Substitutions in a nanobody directed at HypA

A tyrosine in a surface loop is the landmark of the site considered here on the hydrogenase maturation factor HypA from Lachnospiraceae. The site also includes a β-strand and several aliphatic side chains, and the binder is a nanobody (VHH). All structures are models, and every statement about binding is a prediction drawn from them rather than a measurement.

Target sequence: MHEMSYIMRLAKMAIDTATSNNAKSVESVSIQVGEMTGLIPEYLKRYYPKAVQGTILEGSMLQIEYLPVLVRCRNCSCEYHPDRSNEYLCPSCHGSGSDLLKGREFLIKNIVIND

Starting nanobody: QVQLVESGGGLVQPGGSLRLSCAASGFTFSSYAMTWVRQAPGKGPEWIATIFSSGATIYADSTKGRFTISRDNAKNTLYLQMTSLKPEDTALYYCARVDGPVEDHEVLEYRGPGTQVTVSS

Computed backbone of the complex, before any changes:
Amino acid sequence: MHEMSYIMRLAKMAIDTATSNNAKSVESVSIQVGEMTGLIPEYLKRYYPKAVQGTILEGSMLQIEYLPVLVRCRNCSCEYHPDRSNEYLCPSCHGSGSDLLKGREFLIKNIVIND
Amino acid sequence: QVQLVESGGGLVQPGGSLRLSCAASGFTFSSYAMTWVRQAPGKGPEWIATIFSSGATIYADSTKGRFTISRDNAKNTLYLQMTSLKPEDTALYYCARVDGPVEDHEVLEYRGPGTQVTVSS
Repeated sequence: MHEMSYIMRLAKMAIDTATSNNAKSVESVSIQVGEMTGLIPEYLKRYYPKAVQGTILEGSMLQIEYLPVLVRCRNCSCEYHPDRSNEYLCPSCHGSGSDLLKGREFLIKNIVIND
Repeated sequence: QVQLVESGGGLVQPGGSLRLSCAASGFTFSSYAMTWVRQAPGKGPEWIATIFSSGATIYADSTKGRFTISRDNAKNTLYLQMTSLKPEDTALYYCARVDGPVEDHEVLEYRGPGTQVTVSS
């Protein structure tokens, strides 16, 4: 996955939102990024100034809420964080099937504008 | 050279079932997590499910328990069993290899061309 292409799409959505609200400038853009997206918050922050240069977002701060993966076991309904240390299995019943509850987010939480 | 080729798509009626296959070559299949993604016309890609090398699976809420991801490491093949199909499941379905934390743009190229699933009455 490529953080630059994701941040460019996010910037477009933020510009559209700010413009629809008649913003003169933007102070900050707050986003949620799920662990399972594979996007690295440090790289998103690094690329953001370049992605927004020359736009109404220029000079704005990118704020990231990182959301770890949370799943529900299909066998016992335990909610847990799967990772390599537990071989991605349920810690309660060692079941292998799960449903995602959190961890795939890539969305704008809010935008702080100057009107 | 990494190669992924999907098959098993087709036209089905609502309520029907299909099993998609993804034949993998050019890498140690058993060492990688594998994923199914679908893309409907005019929409962005939608993640369906991931299966890890351990056999553990995670499903998107949108599947509503109707889909089962599985793998056969001896055959280097990934599967998606789909049941209770609905018109909104109509999409190009493709498999992809999940690599770790990624600075390598070529990782996004390790997907197959996809297989079309069309659900219509």

Residues are numbered sequentially along each chain, without an antibody numbering scheme. In the starting model, binder Phe52 and Ala56 of CDR2 lie against that tyrosine, Tyr88, and binder Ser54 hydrogen-bonds to the backbone of target Glu87. Binder Thr57 and Tyr59 pair with the target main chain from Ser96 to Leu100, with Ile58 between them. Framework Trp47 meets target Met36, Leu100 and Arg104. Each mutant is made from, and compared with, the parent, meaning the best design up to that point.

The I58Y/V102A mutant is predicted to destabilize the complex. In the parent, binder Ile58 rests on target Val71 and Leu100, while Val102 in CDR3 has no consistent partner. The mutant cannot be placed reliably, so its contacts are unknown. A tyrosine ring may be too bulky for the aliphatic patch, although the two substitutions are not separated.

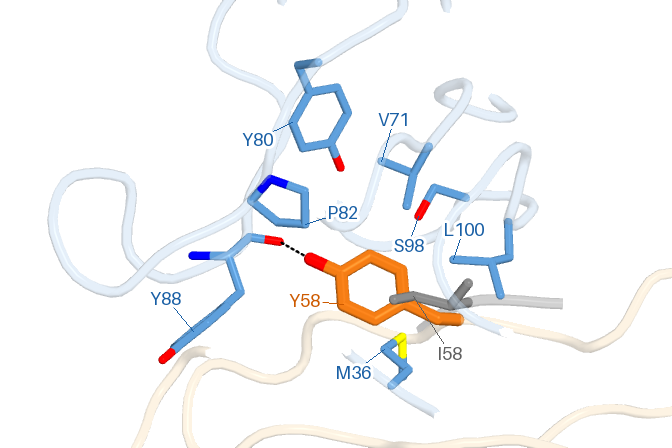
Close-up of I58Y, with the old side chain gray, the new one orange, and target residues including Val71 and Leu100 blue. Only one of the repeated predictions is pictured each time, with dashes for its possible hydrogen bonds; the description keeps to bonds found in a majority of the models.

S54P/I58F is computed to be unfavorable, and its binding geometry is also uncertain. Proline lacks the hydroxyl of binder Ser54, the residue that bonds to target Glu87, and it restricts the CDR2 backbone. Phenylalanine again puts a ring where isoleucine meets target Val71 and Leu100. Either change could be responsible.

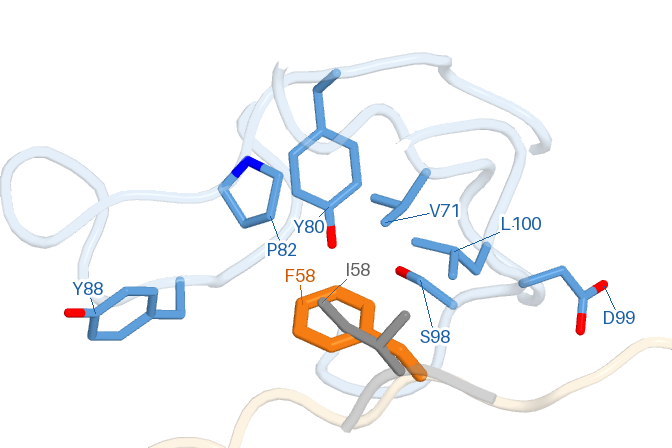
I58F among target residues including Val71, Tyr88 and Leu100.

V102I/D104Q is predicted to stabilize the complex greatly and becomes the parent. Neither original CDR3 residue holds a steady contact, whereas Ile102 reaches target Pro82 and Tyr88, and Gln104 lies against target Gly38. Added nonpolar contact and removal of a negative charge are both plausible contributors, and the gain belongs to the pair.

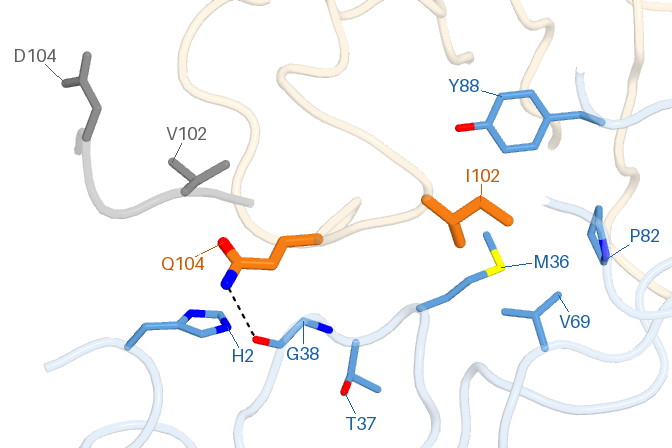
V102I/D104Q near target Gly38, Pro82 and Tyr88, with the old binder superimposed on the new pose.

E103L is computed to be favorable and is carried forward. Binder Glu103 only grazes target Met36, and the leucine makes similarly light contact with Met36 and Val69. Since little packing is added, the benefit probably comes from replacing a carboxylate, which is costly to shield from water, with a hydrocarbon suited to these nonpolar neighbors.

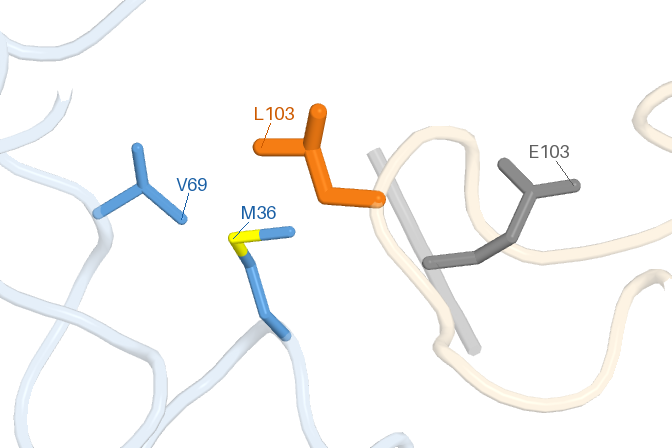
E103L beside target Met36 and Val69.

Y59Q leaves predicted stability essentially unchanged, and the parent is retained. Glutamine keeps the main-chain hydrogen bonds to target Ser98 and Leu100 but gives up the ring's contact with target Arg74. Binder Thr57 also loses a bond to the backbone of target Ser96. Position 59 thus appears to contribute mainly through its backbone.

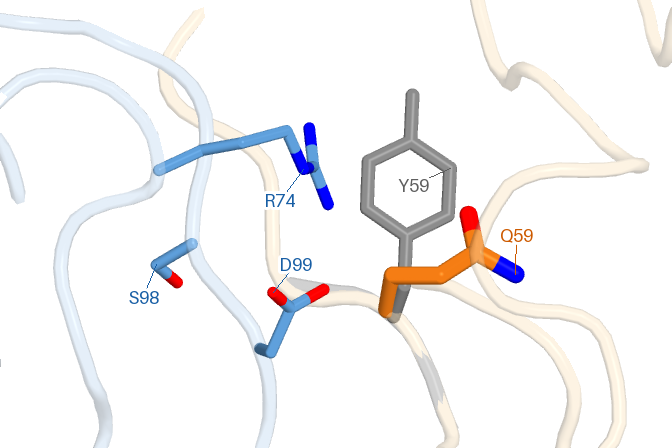
Y59Q with target Arg74, Ser98 and Asp99.

For T57I/Y59Q, the computed effect is neutral, and neither substitution is kept. Isoleucine lacks the threonine hydroxyl, and one bond to the backbone of target Ser96 disappears, yet the main-chain pairing at both binder positions survives. Here Gln59 does reach target Arg74. Because strand pairing uses backbone atoms, it can plausibly accommodate some changes of side chain.

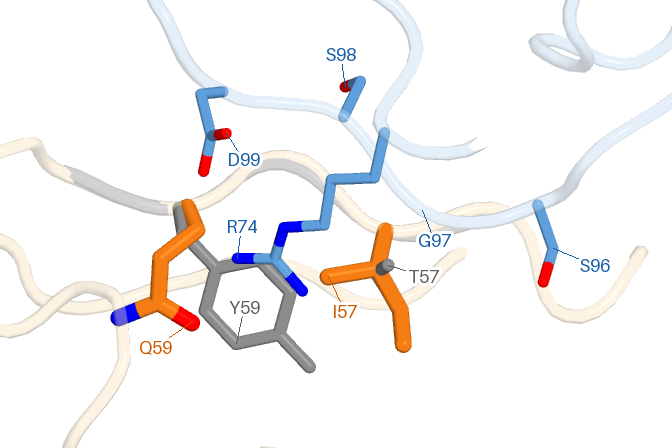
T57I/Y59Q alongside target Arg74 and Ser96 through Asp99.

Q104S/H105P is predicted neither to stabilize nor to destabilize the complex, so the parent stands. Binder Gln104 and His105 sit against target Gly38 and Met36, respectively. In their place, serine only brushes target Met36, Thr37 and Gly38, and proline skims target Arg104. The original contacts seem to be worth little, unless the two changes offset each other.

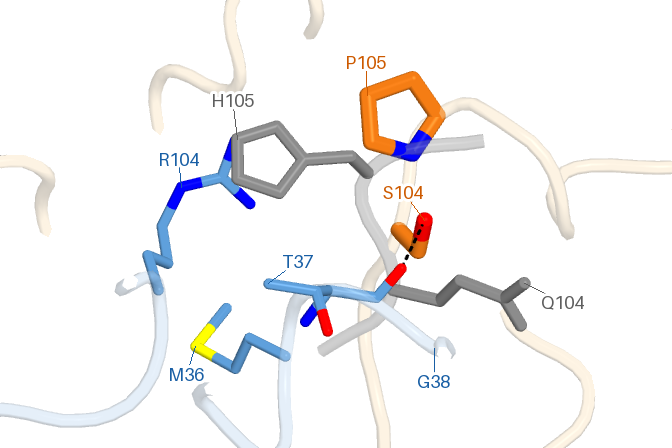
Q104S/H105P with target Met36, Thr37, Gly38 and Arg104.

G55D makes no appreciable computed difference and is not adopted. Glycine and aspartate alike have only marginal contact with target Ser96. This CDR2 position presumably faces enough solvent to accept a charge without gaining a partner.

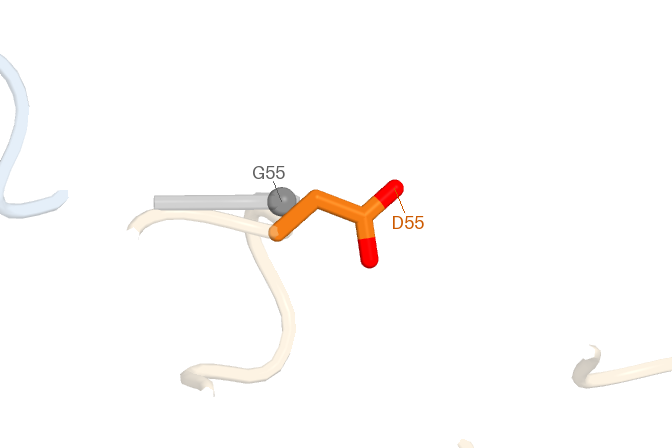
G55D, with no target residue near enough to be drawn.

I58R is predicted to destabilize the complex severely. No dependable pose emerges to show what replaces the isoleucine's contacts with target Val71 and Leu100. As a single substitution, however, it establishes that binder position 58 is sensitive in these predictions. A long, charged side chain is probably a poor match for a compact hydrophobic patch.

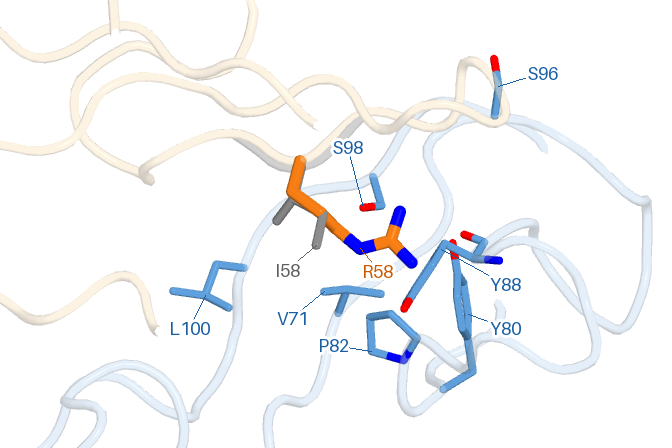
I58R superimposed on the parent's pose, near target Val71, Tyr88 and Leu100.

I102G/Q104G is computed to be favorable, making this mutant the parent. The contacts of binder Ile102 with target Tyr88 and of Gln104 with target Gly38 give way to faint ones, with Tyr88 and Met36. Meanwhile, binder His105 gains contact with target Thr37, and Leu103 now nestles against target Glu35, Val69, Pro82 and Tyr88. The flanking glycines may let CDR3 bend so that the leucine seats more fully, though neither is tested alone.

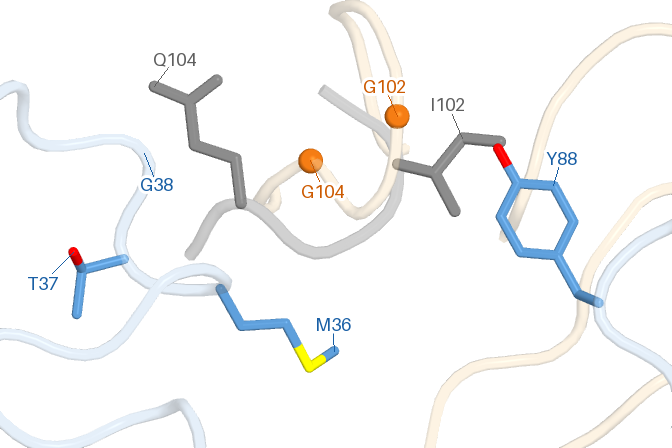
I102G/Q104G with target Met36, Thr37, Gly38 and Tyr88.

A56F/I58L is computed to be strongly unfavorable. Binder Ala56 fits against target Tyr88 and Leu89, whereas phenylalanine leaves Leu89 and spreads over Pro82, Tyr88, Ser96 and Ser98. Leu58 keeps target Val71 and Leu100 and adds Met36 and Ser98, and binder His105 gains a main-chain bond to Met36. However, binder Ser54 loses its hold on target Glu87, and Thr57 loses a bond to target Ser98. The added bulk may displace CDR2, at a cost the new contacts do not repay.

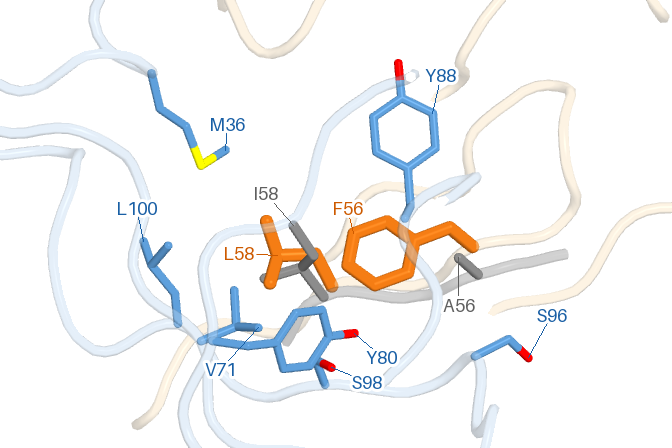
A56F/I58L among target residues including Val71, Tyr88, Ser98 and Leu100.

The combination I58L/L103F is predicted to destabilize the complex. Both binder positions keep their partners, with Leu58 adding target Ser98 and Asp99, and Phe103 adding target Met36. The contacts therefore do not explain the loss. A poorer match of shape is possible at either position.

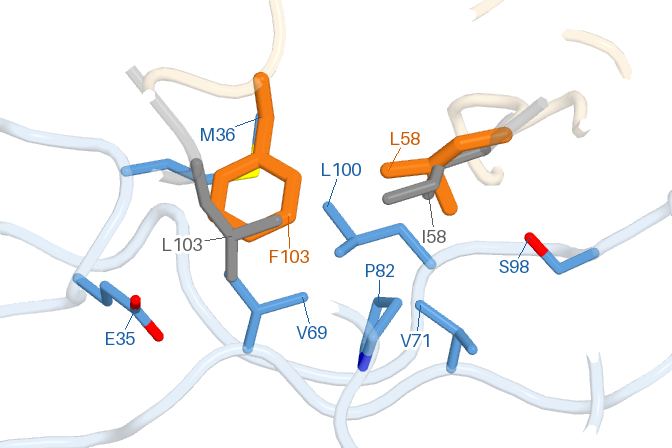
I58L/L103F with target residues including Met36, Val69, Val71 and Leu100.

T57R/G102I is computed to be unfavorable by a wide margin. Arg57 preserves the strand pairing and hydrogen-bonds to target Ser96, although the threonine's extra bond to that residue's backbone is gone. Ile102 scarcely reaches target Glu35, and binder Leu103 loses contact with target Tyr88. Isoleucine at 102 belongs to an earlier favorable mutant, so any harm from it probably depends on context, such as unseating the leucine. The arginine may also contribute.

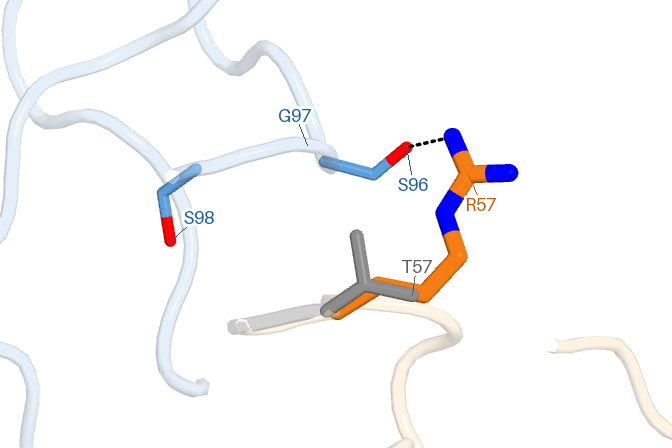
T57R beside target Ser96, Gly97 and Ser98.

F52I is predicted to destabilize the complex greatly. Isoleucine still meets target Tyr88, but binder Ser54 no longer lies against target Glu87, and binder His105 parts from target Thr37. A branched aliphatic group apparently cannot replace the broad face that phenylalanine offers the tyrosine, and the disturbance extends to CDR3.

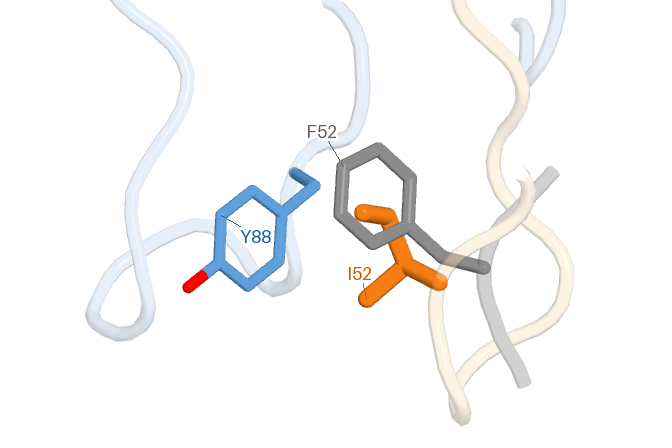
F52I next to target Tyr88.

F52Y/I58H is computed to be highly unfavorable. The nanobody adopts a different pose, in which Tyr52 leaves target Tyr88, hydrogen-bonds to Asn86 and His94, and also contacts Glu87 and Leu89. Binder His58 meets target His94 instead of Val71 and Leu100. Added polarity at two nonpolar positions may undermine the original arrangement, but the effect of the tyrosine alone is unknown.

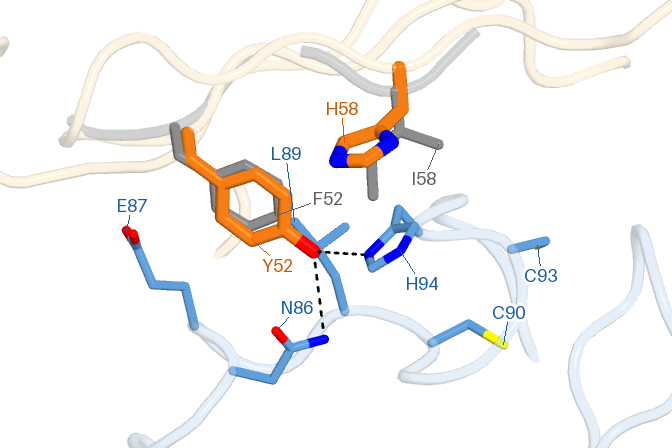
F52Y/I58H near target Asn86, Glu87, Leu89 and His94, with the old binder superimposed on the new pose.

The F52L/T57A pair is predicted to destabilize the complex. Leu52 remains against target Tyr88, and Ala57 keeps the main-chain pairing while lacking threonine's additional bond to target Ser96. Binder Ser54 loses both its bond and its packing with target Glu87, although the backbone of framework Phe67 gains a bond to target Arg74. The resemblance to F52I suggests that the missing ring matters, without excluding a cost from alanine.

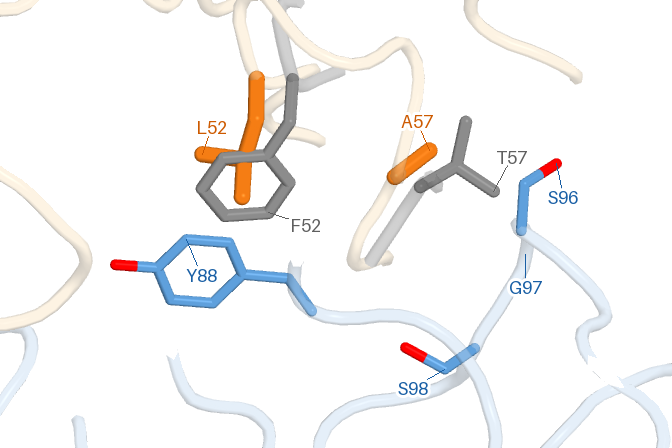
F52L/T57A with target Tyr88 and Ser96 through Ser98.

T57F/G104D is computed to be unfavorable. Phe57 maintains the strand pairing and trades threonine's extra bond for contact with target Ser96 and Gly97, while Asp104 settles against target Gly38. Binder His105 exchanges its contact with target Thr37 for a main-chain bond to Met36, and binder Glu106 bonds to target Tyr6. These contacts give no clear reason for the loss, although a partly buried charge or reduced loop freedom could play a part.

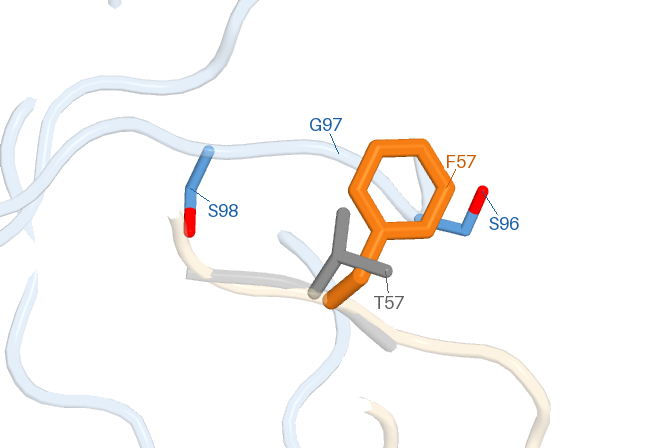
T57F beside target Ser96, Gly97 and Ser98.

The best design overall carries V102G/E103L/D104G relative to the start. It is predicted to form a far more stable complex, and its interface is modeled with confidence.

Final nanobody: QVQLVESGGGLVQPGGSLRLSCAASGFTFSSYAMTWVRQAPGKGPEWIATIFSSGATIYADSTKGRFTISRDNAKNTLYLQMTSLKPEDTALYYCARVDGPGLGHEVLEYRGPGTQVTVSS

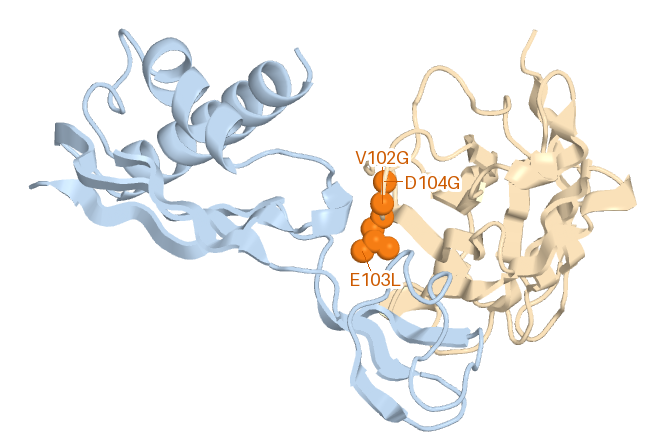
The whole final complex, with the target pale blue, the binder pale orange, and side chains that differ from the start as orange spheres.

The predictions favor a binder that pairs its CDR2 backbone with target Ser96, Ser98 and Leu100 and supports that pairing with well-fitted nonpolar side chains. The clearest preferences, each backed by a single substitution, are phenylalanine at binder position 52 against target Tyr88, isoleucine at 58 against target Val71 and Leu100, and leucine at 103. That leucine does best between glycines, where it reaches target Glu35, Val69, Pro82 and Tyr88. The best model also retains a small Ala56, the bond from Ser54 to target Glu87, and His105 against target Thr37. Framework Trp47 and a salt bridge from binder Glu106 to target Arg104 complete the interface, although neither is varied.

Binder positions 55 and 59 tolerate the substitutions tried, and 57 accepts the similarly β-branched isoleucine. The predictions argue against an aliphatic residue at 52, arginine at 58 and glutamate at 103. With less certainty, because the evidence comes from double mutants, they also disfavor rings or leucine at 58, proline at 54, bulk at 56, and replacement of the glycines that flank Leu103.